# Designing a minibinder against the histidine pocket of phosphoglycerate mutase

A histidine with arginines close by marks this site on a Propionibacteriaceae phosphoglycerate mutase. Together they form a polar, positively charged pocket, next to a surface lined with serine and proline.

Target sequence: MNRTLFLMRHAKAESHGLISDIGRELAPRGRQQAREAGLELADRGIELVLCSSSIRTRQTYDELRLRTADGAPVPVEYMEALYLGSSDIIRQRISEITDDISSLLVIAHSPGIPSLAAELAWASAPHESDRIGCWFPTSAYTEFAIDTPWSGLAYSDEGARLADVQRPRREF

Starting binder, a helical design of 70 residues: MEIDFDEILMRILDVDDDDERAEKVYRAAADYIRNHHFTRREKRLLREAVRWFRRYMSREEYEELMKRLE

Co-folded model of the target and the binder:
Amino acid sequence: MNRTLFLMRHAKAESHGLISDIGRELAPRGRQQAREAGLELADRGIELVLCSSSIRTRQTYDELRLRTADGAPVPVEYMEALYLGSSDIIRQRISEITDDISSLLVIAHSPGIPSLAAELAWASAPHESDRIGCWFPTSAYTEFAIDTPWSGLAYSDEGARLADVQRPRREF
Amino acid sequence: MEIDFDEILMRILDVDDDDERAEKVYRAAADYIRNHHFTRREKRLLREAVRWFRRYMSREEYEELMKRLE
Repeated sequence: MNRTLFLMRHAKAESHGLISDIGRELAPRGRQQAREAGLELADRGIELVLCSSSIRTRQTYDELRLRTADGAPVPVEYMEALYLGSSDIIRQRISEITDDISSLLVIAHSPGIPSLAAELAWASAPHESDRIGCWFPTSAYTEFAIDTPWSGLAYSDEGARLADVQRPRREF
Repeated sequence: MEIDFDEILMRILDVDDDDERAEKVYRAAADYIRNHHFTRREKRLLREAVRWFRRYMSREEYEELMKRLE
């Protein structure tokens, strides 16, 4: 069974305000970015989303408007561990996903998302791995083809192949 | 009000793509690393952050910060 992994950084958020960081909301530009990414992802067969517990990652998930084949929203699991998750924490959570899921999206933050994406891209696309490691704007995502069970990702990158990198459109 | 340690880390680590703001965040992150002690878990996350911000620092500064996070 072919598995697909998408790693996404949340969309652009407001700078800050009176609320704590975990409560920062998407900026209007960020809502637009998330909607555009959702159109790109609509036909990719995503079956489950793992999402950081922060407001901006929840709102990113909401604006993606992902649907299953029967028209229901794609299920999401909110995880506090992804809010401050380094690449190894994110990798661990992915490795625990049931093999019944064949297409998974993770929505979280820098630096963990770009770090994990660069790690997974290194063997198949080392030049892109370098770019991913230093250029991963809000709303960007990477797509990996995974040829192992999810548990295989806990220790090894060899089952992952970079299939796509999408970054939001640059402004004029 | 009292500022939570994890709150400070997240504000430093997960910043907007604005170039002006990115340099400011790099300065804050570097100062924070120089002035605090960290757990093994925190050092792992901060090493990822230093690699993420590498384009804003000299080779000497990069090596200094990474050494502090060993």

The structures here are computed models, so every effect on binding is a prediction rather than a measurement.

The histidine is target H10, and the arginines are R9 and R56. The binder's first helix and the following loop lie over this pocket, while its third helix runs along target S86 to D88 and P111 to S115. Each mutant carries one replacement and is compared with the reference, the best design so far, which at first is the starting binder.

## The rim and the pocket

R41Q replaces an arginine on the binder's third helix that only grazes target L84. The replacement is predicted to destabilize the complex severely. The mutant has no reliable placement on the target, and such a faint original contact does not explain so large a loss.

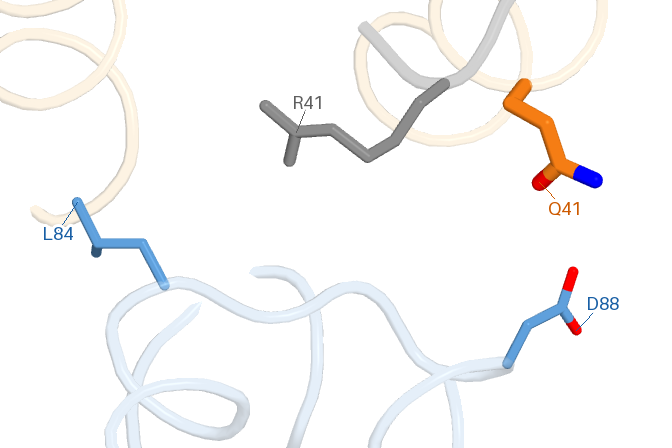
R41Q near target L84 and D88, with the old side chain in gray, the new one in orange and target residues in blue. In every panel, a dashed line is a polar contact in that particular model; only those that persist from model to model count as bonds in the text.

E7Y changes a first-helix glutamate that rests against target S20 and D21, hydrogen bonding to the D21 backbone despite their like charges. Tyrosine is expected to hurt badly, and the model finds no convincing way to dock it. Losing the backbone hydrogen bond may cost more than relieving the repulsion gains.

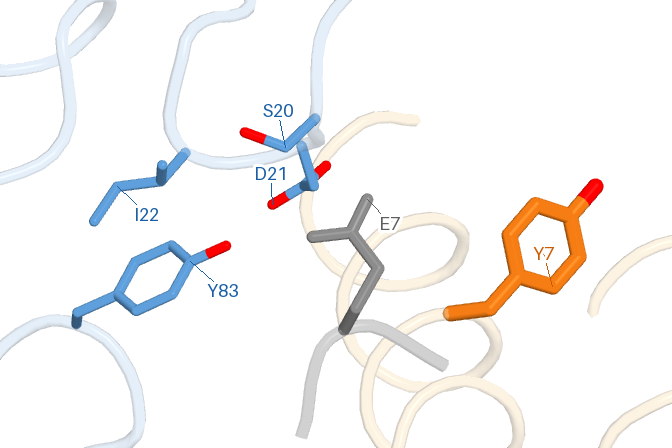
E7Y laid onto the reference pose, with target S20, D21, I22 and Y83.

D14S shortens the binder aspartate that sits in the pocket, forming salt bridges with target R9 and R56 and hydrogen bonds with H10, H109 and S110. The prediction is a strongly destabilized complex with an uncertain binding mode. Serine can hydrogen bond, but it lacks the negative charge that probably holds this group of donors together.

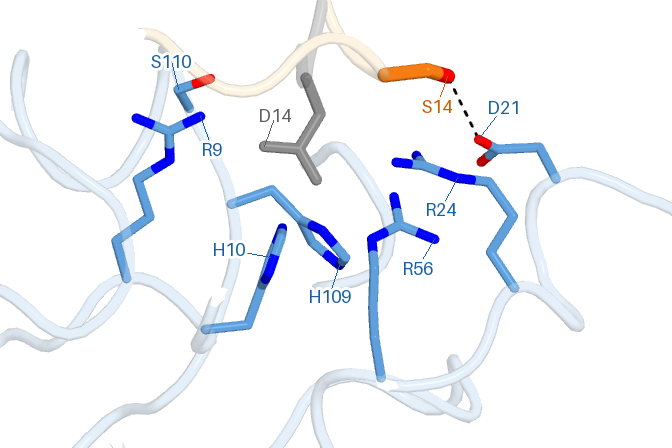
D14S with target R9, H10, R56, H109 and S110.

## The third helix beside target P111 and D88

A49V enlarges a binder alanine that makes only glancing contact with target P111. This is expected to hurt a great deal, and no dependable pose emerges. Valine's branched side chain may crowd the spot or suit the helix less well, though the contacts cannot settle this.

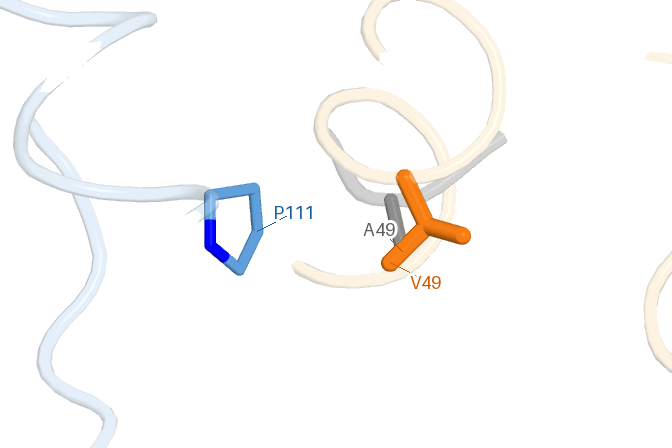
A49V beside target P111.

R44P replaces a binder arginine that lies against target D88 and forms a salt bridge with it. Proline is predicted to destabilize the complex heavily, leaving the binder's position unresolved. It removes the positive charge and also the backbone NH that a helix uses for hydrogen bonding, so both interface and fold could suffer.

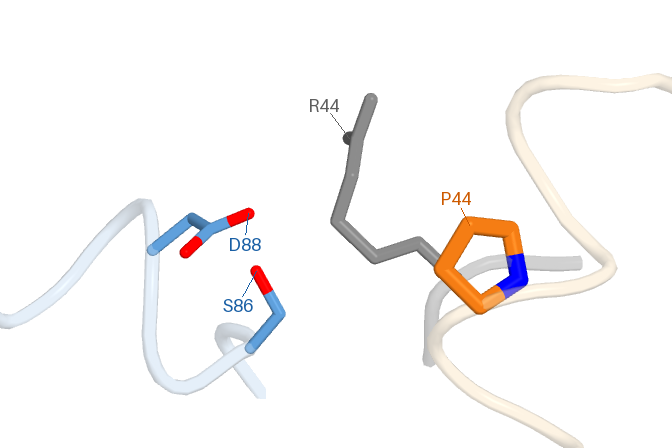
R44P with target S86 and D88.

R44A puts a helix-friendly residue in place of the same D88 partner. It is expected to hurt, though less than proline, and again the docking is uncertain. Taken together, the two mutants suggest that the charge pair matters and that proline adds a backbone penalty.

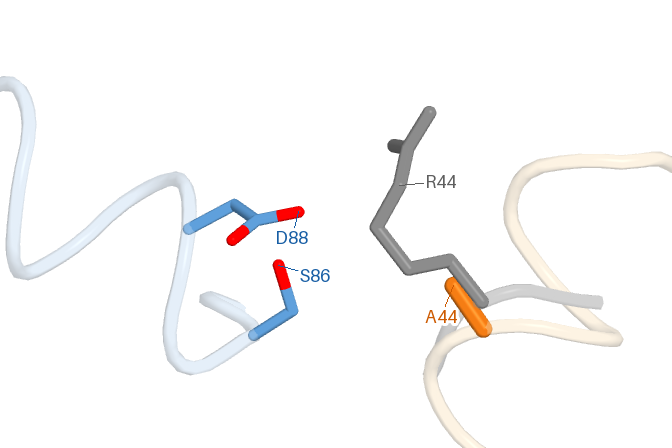
R44A with target S86 and D88.

## Around target R9 and D21

V15A trims a residue in the binder's loop whose backbone hydrogen bonds to target R9. A large destabilization is predicted, with no trustworthy arrangement of the two chains. Alanine has the same backbone groups, so the contact alone does not account for this. Valine may help hold the loop in shape.

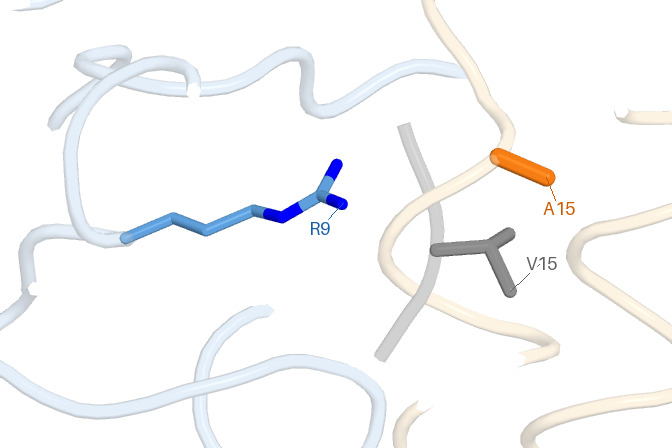
V15A next to target R9.

E7Q returns to the binder glutamate beside target S20 and D21, keeping its size while removing its charge. This too is expected to hurt substantially, and the pose becomes unreliable. Since both glutamine and tyrosine fare poorly, bulk cannot be the whole explanation. The carboxylate may be the better acceptor for the D21 backbone, or it may support the binder's own helix.

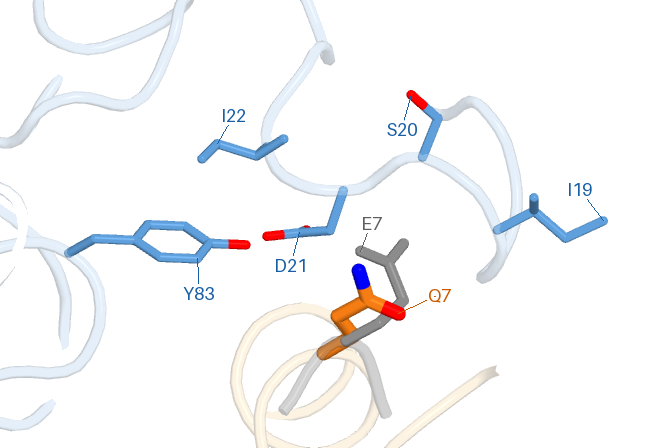
E7Q with target I19, S20, D21, I22 and Y83.

D14H swaps the binder aspartate between target R9 and R56 for a polar ring. Histidine is predicted to destabilize the complex sharply, and the model cannot place the mutant with confidence. Like serine, it offers hydrogen bonding without negative charge, which supports the idea that this pocket needs an anion.

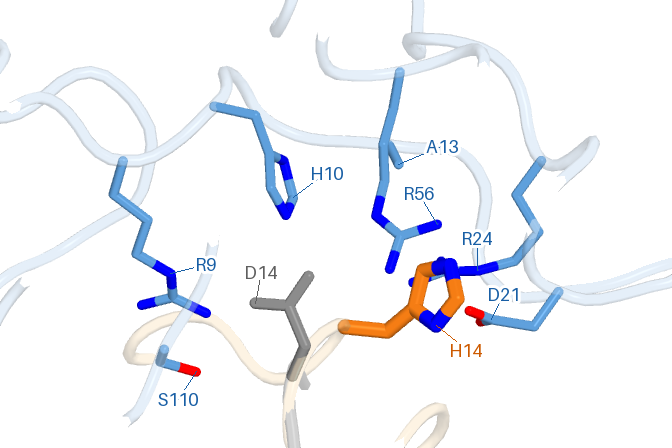
D14H laid onto the reference pose, with target R9, H10, R24, R56 and S110.

## The serine patch and the binder's second helix

E48M replaces a third-helix glutamate that nestles against target S86, S87, P111 and S115. It hydrogen bonds to both the backbone and side chain of S87, although it also lies near the like-charged E119. Methionine is expected to hurt, and yields no firm pose. It could supply similar packing, so the lost hydrogen bonds to S87 are the likelier cause.

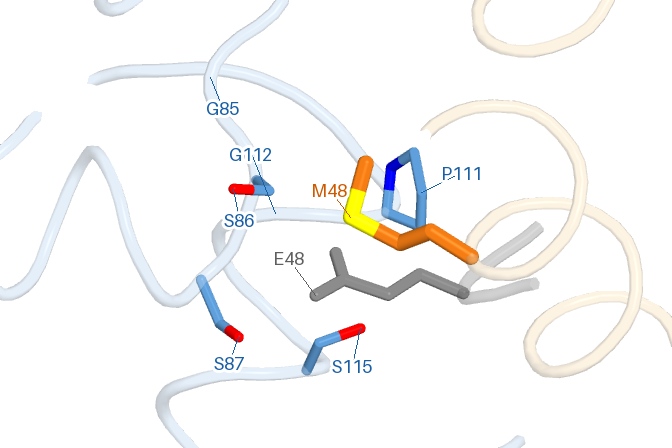
E48M with target S86, S87, P111 and S115.

Y32F removes a hydroxyl from the binder's second helix, at a position with no consistent target contact. The replacement is predicted to stabilize the complex, and this mutant becomes the reference. F32 also stays clear of the target, while binder R11 stops packing against target D21. The contacts do not explain the gain, which might come from better packing within the binder.

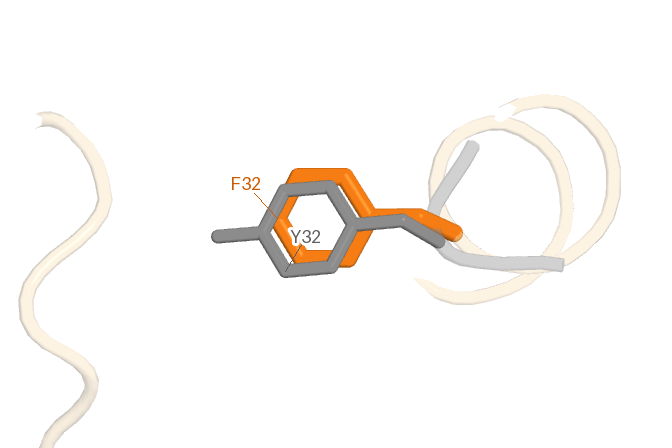
Y32F, with no target residue close enough to be drawn.

## The loop and the end of the first helix

D16I, made on the Y32F reference, replaces a loop aspartate that forms a salt bridge with target K12. Isoleucine is expected to hurt severely, and the complex has no well-defined geometry. A hydrophobic side chain probably suits this charged edge poorly, and its branching may also disturb the loop.

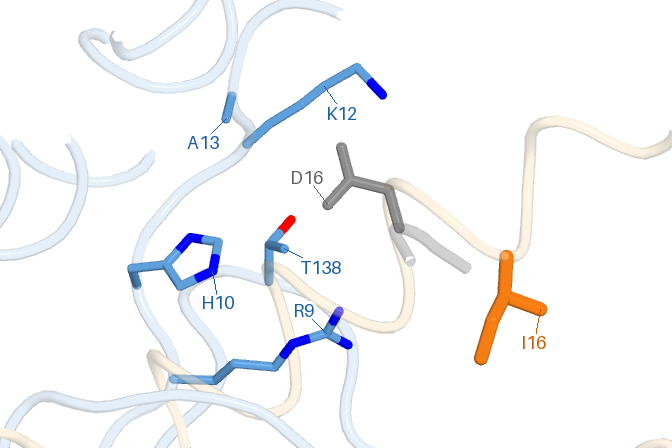
D16I laid onto the reference pose, with target R9, H10, K12 and T138.

L13D changes a first-helix leucine that leans on target P111 and hydrogen bonds to S110 through its backbone. Aspartate is predicted to stabilize the complex, making Y32F+L13D the reference.

The binder shifts, and D13 takes over the pocket role that D14 held. It forms salt bridges with target R9 and R56, hydrogen bonds with H10, H109 and S110, and touches L84. Binder D14 now pairs with target R24, and binder D16 reaches P137 and the T138 backbone. In exchange, binder D6 leaves target L84, and binder E7 loses its contacts with S20 and the D21 backbone. The likely benefit is that neighboring aspartates now satisfy more of the site's positive charge.

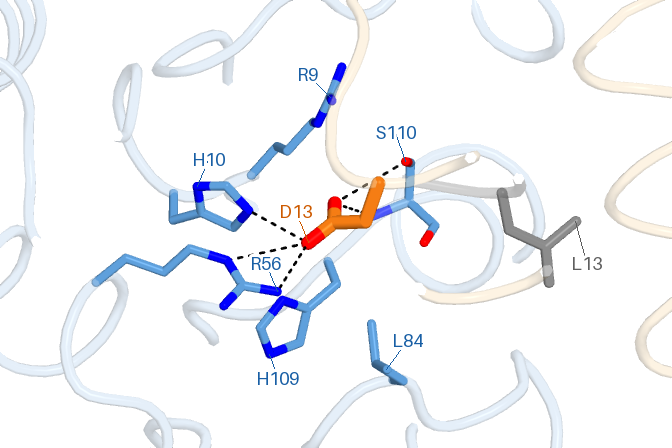
L13D with the old binder laid onto the new pose, showing target R9, H10, R56, L84, H109 and S110.

D13E lengthens that new pocket residue, the partner of target R9 and R56, by a methylene group. Expect it to hurt a great deal. E13 still reaches H10, H109 and R56, but trades the R9 salt bridge for one with R24, loses the S110 hydrogen bonds and approaches the negative target D21. Binder L9 gains contact with target L84, while binder D16 loses its bond to the T138 backbone. The longer side chain seems to put the same charge in a less suitable place.

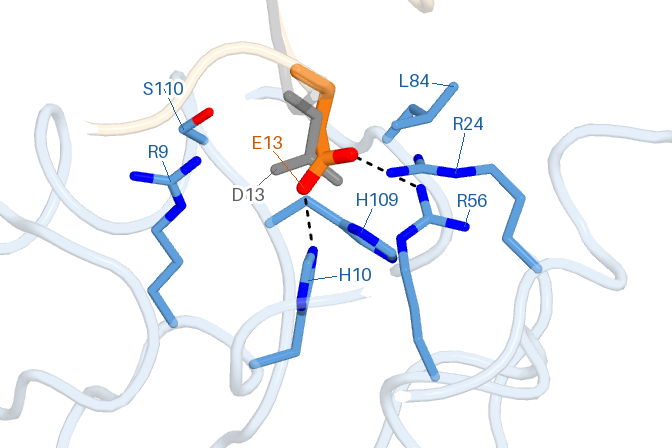
D13E with target R9, H10, R24, R56, H109 and S110.

## The third helix from target P114 to D88

W52V, made on Y32F+L13D, replaces a binder tryptophan spread across target S110, P111, P114 and the stretch from G133 to F136. The smaller residue is predicted to stabilize the complex and is carried into the reference. V52 touches only P111 and P114, and binder D13 gives up its hydrogen bond to the S110 side chain while keeping the backbone one. Fewer contacts do not obviously explain a gain. Valine may simply fit against the prolines more comfortably than the large indole does.

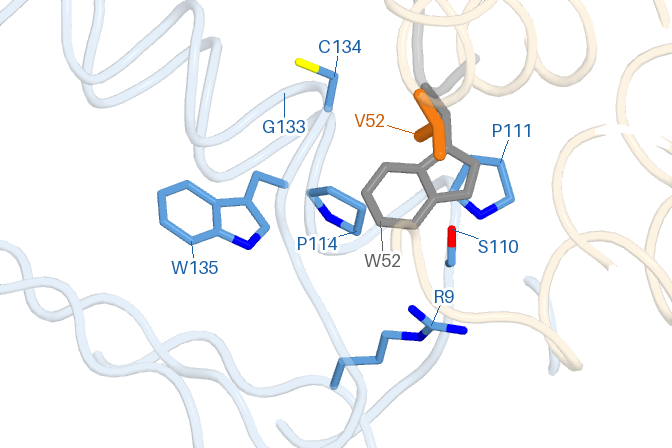
W52V with target S110, P111, P114, G133, C134 and W135.

R44K exchanges the binder arginine paired with target D88 for another long, positive side chain. It is expected to make no real difference, so the reference keeps R44. K44 retains the D88 salt bridge and adds one to E119, plus a hydrogen bond to S87, with no net predicted gain. Alongside the alanine and proline mutants, this suggests that positive charge matters more here than which residue supplies it.

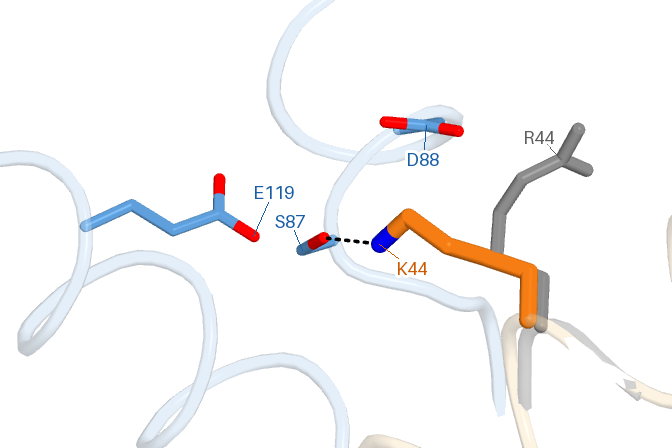
R44K with target S87, D88 and E119.

## The overall design

The best design is Y32F+L13D+W52V, which is predicted to form a much more stable complex than the starting binder and has a confidently modeled interface.

Final sequence: MEIDFDEILMRIDDVDDDDERAEKVYRAAADFIRNHHFTRREKRLLREAVRVFRRYMSREEYEELMKRLE

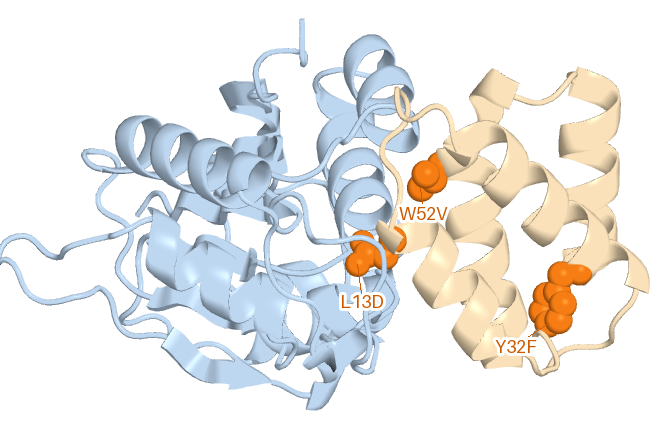
The final complex, with the target in pale blue, the binder in pale orange and the side chains that differ from the start as orange spheres.

## What this target wants from a binder

Above all, the predictions favor a short carboxylate in the pocket formed by target R9, H10, R56 and H109. Binder D13 supplies it in the final pose, where glutamate does much worse. Neutral replacements also do badly when D14 holds that role. Further aspartates suit the surroundings: binder D14 pairs with target R24, D16 with R9 and T138, and D17 hydrogen bonds to W135.

Along the binder's third helix, the models favor arginine or lysine at 44 facing target D88, and glutamate at 48 to hydrogen bond with S87. Compact hydrophobic residues suit the proline surface, with binder L45 on target P111 and V52 on P111 and P114. Away from the interface, phenylalanine is preferred to tyrosine at binder position 32.

The predictions argue against neutralizing the interface charges or putting proline in the third helix. They also favor leaving binder E7, V15, R41 and A49 alone, although those positions were tested only before the pose shifted. A residue with little visible contact is not necessarily free to change.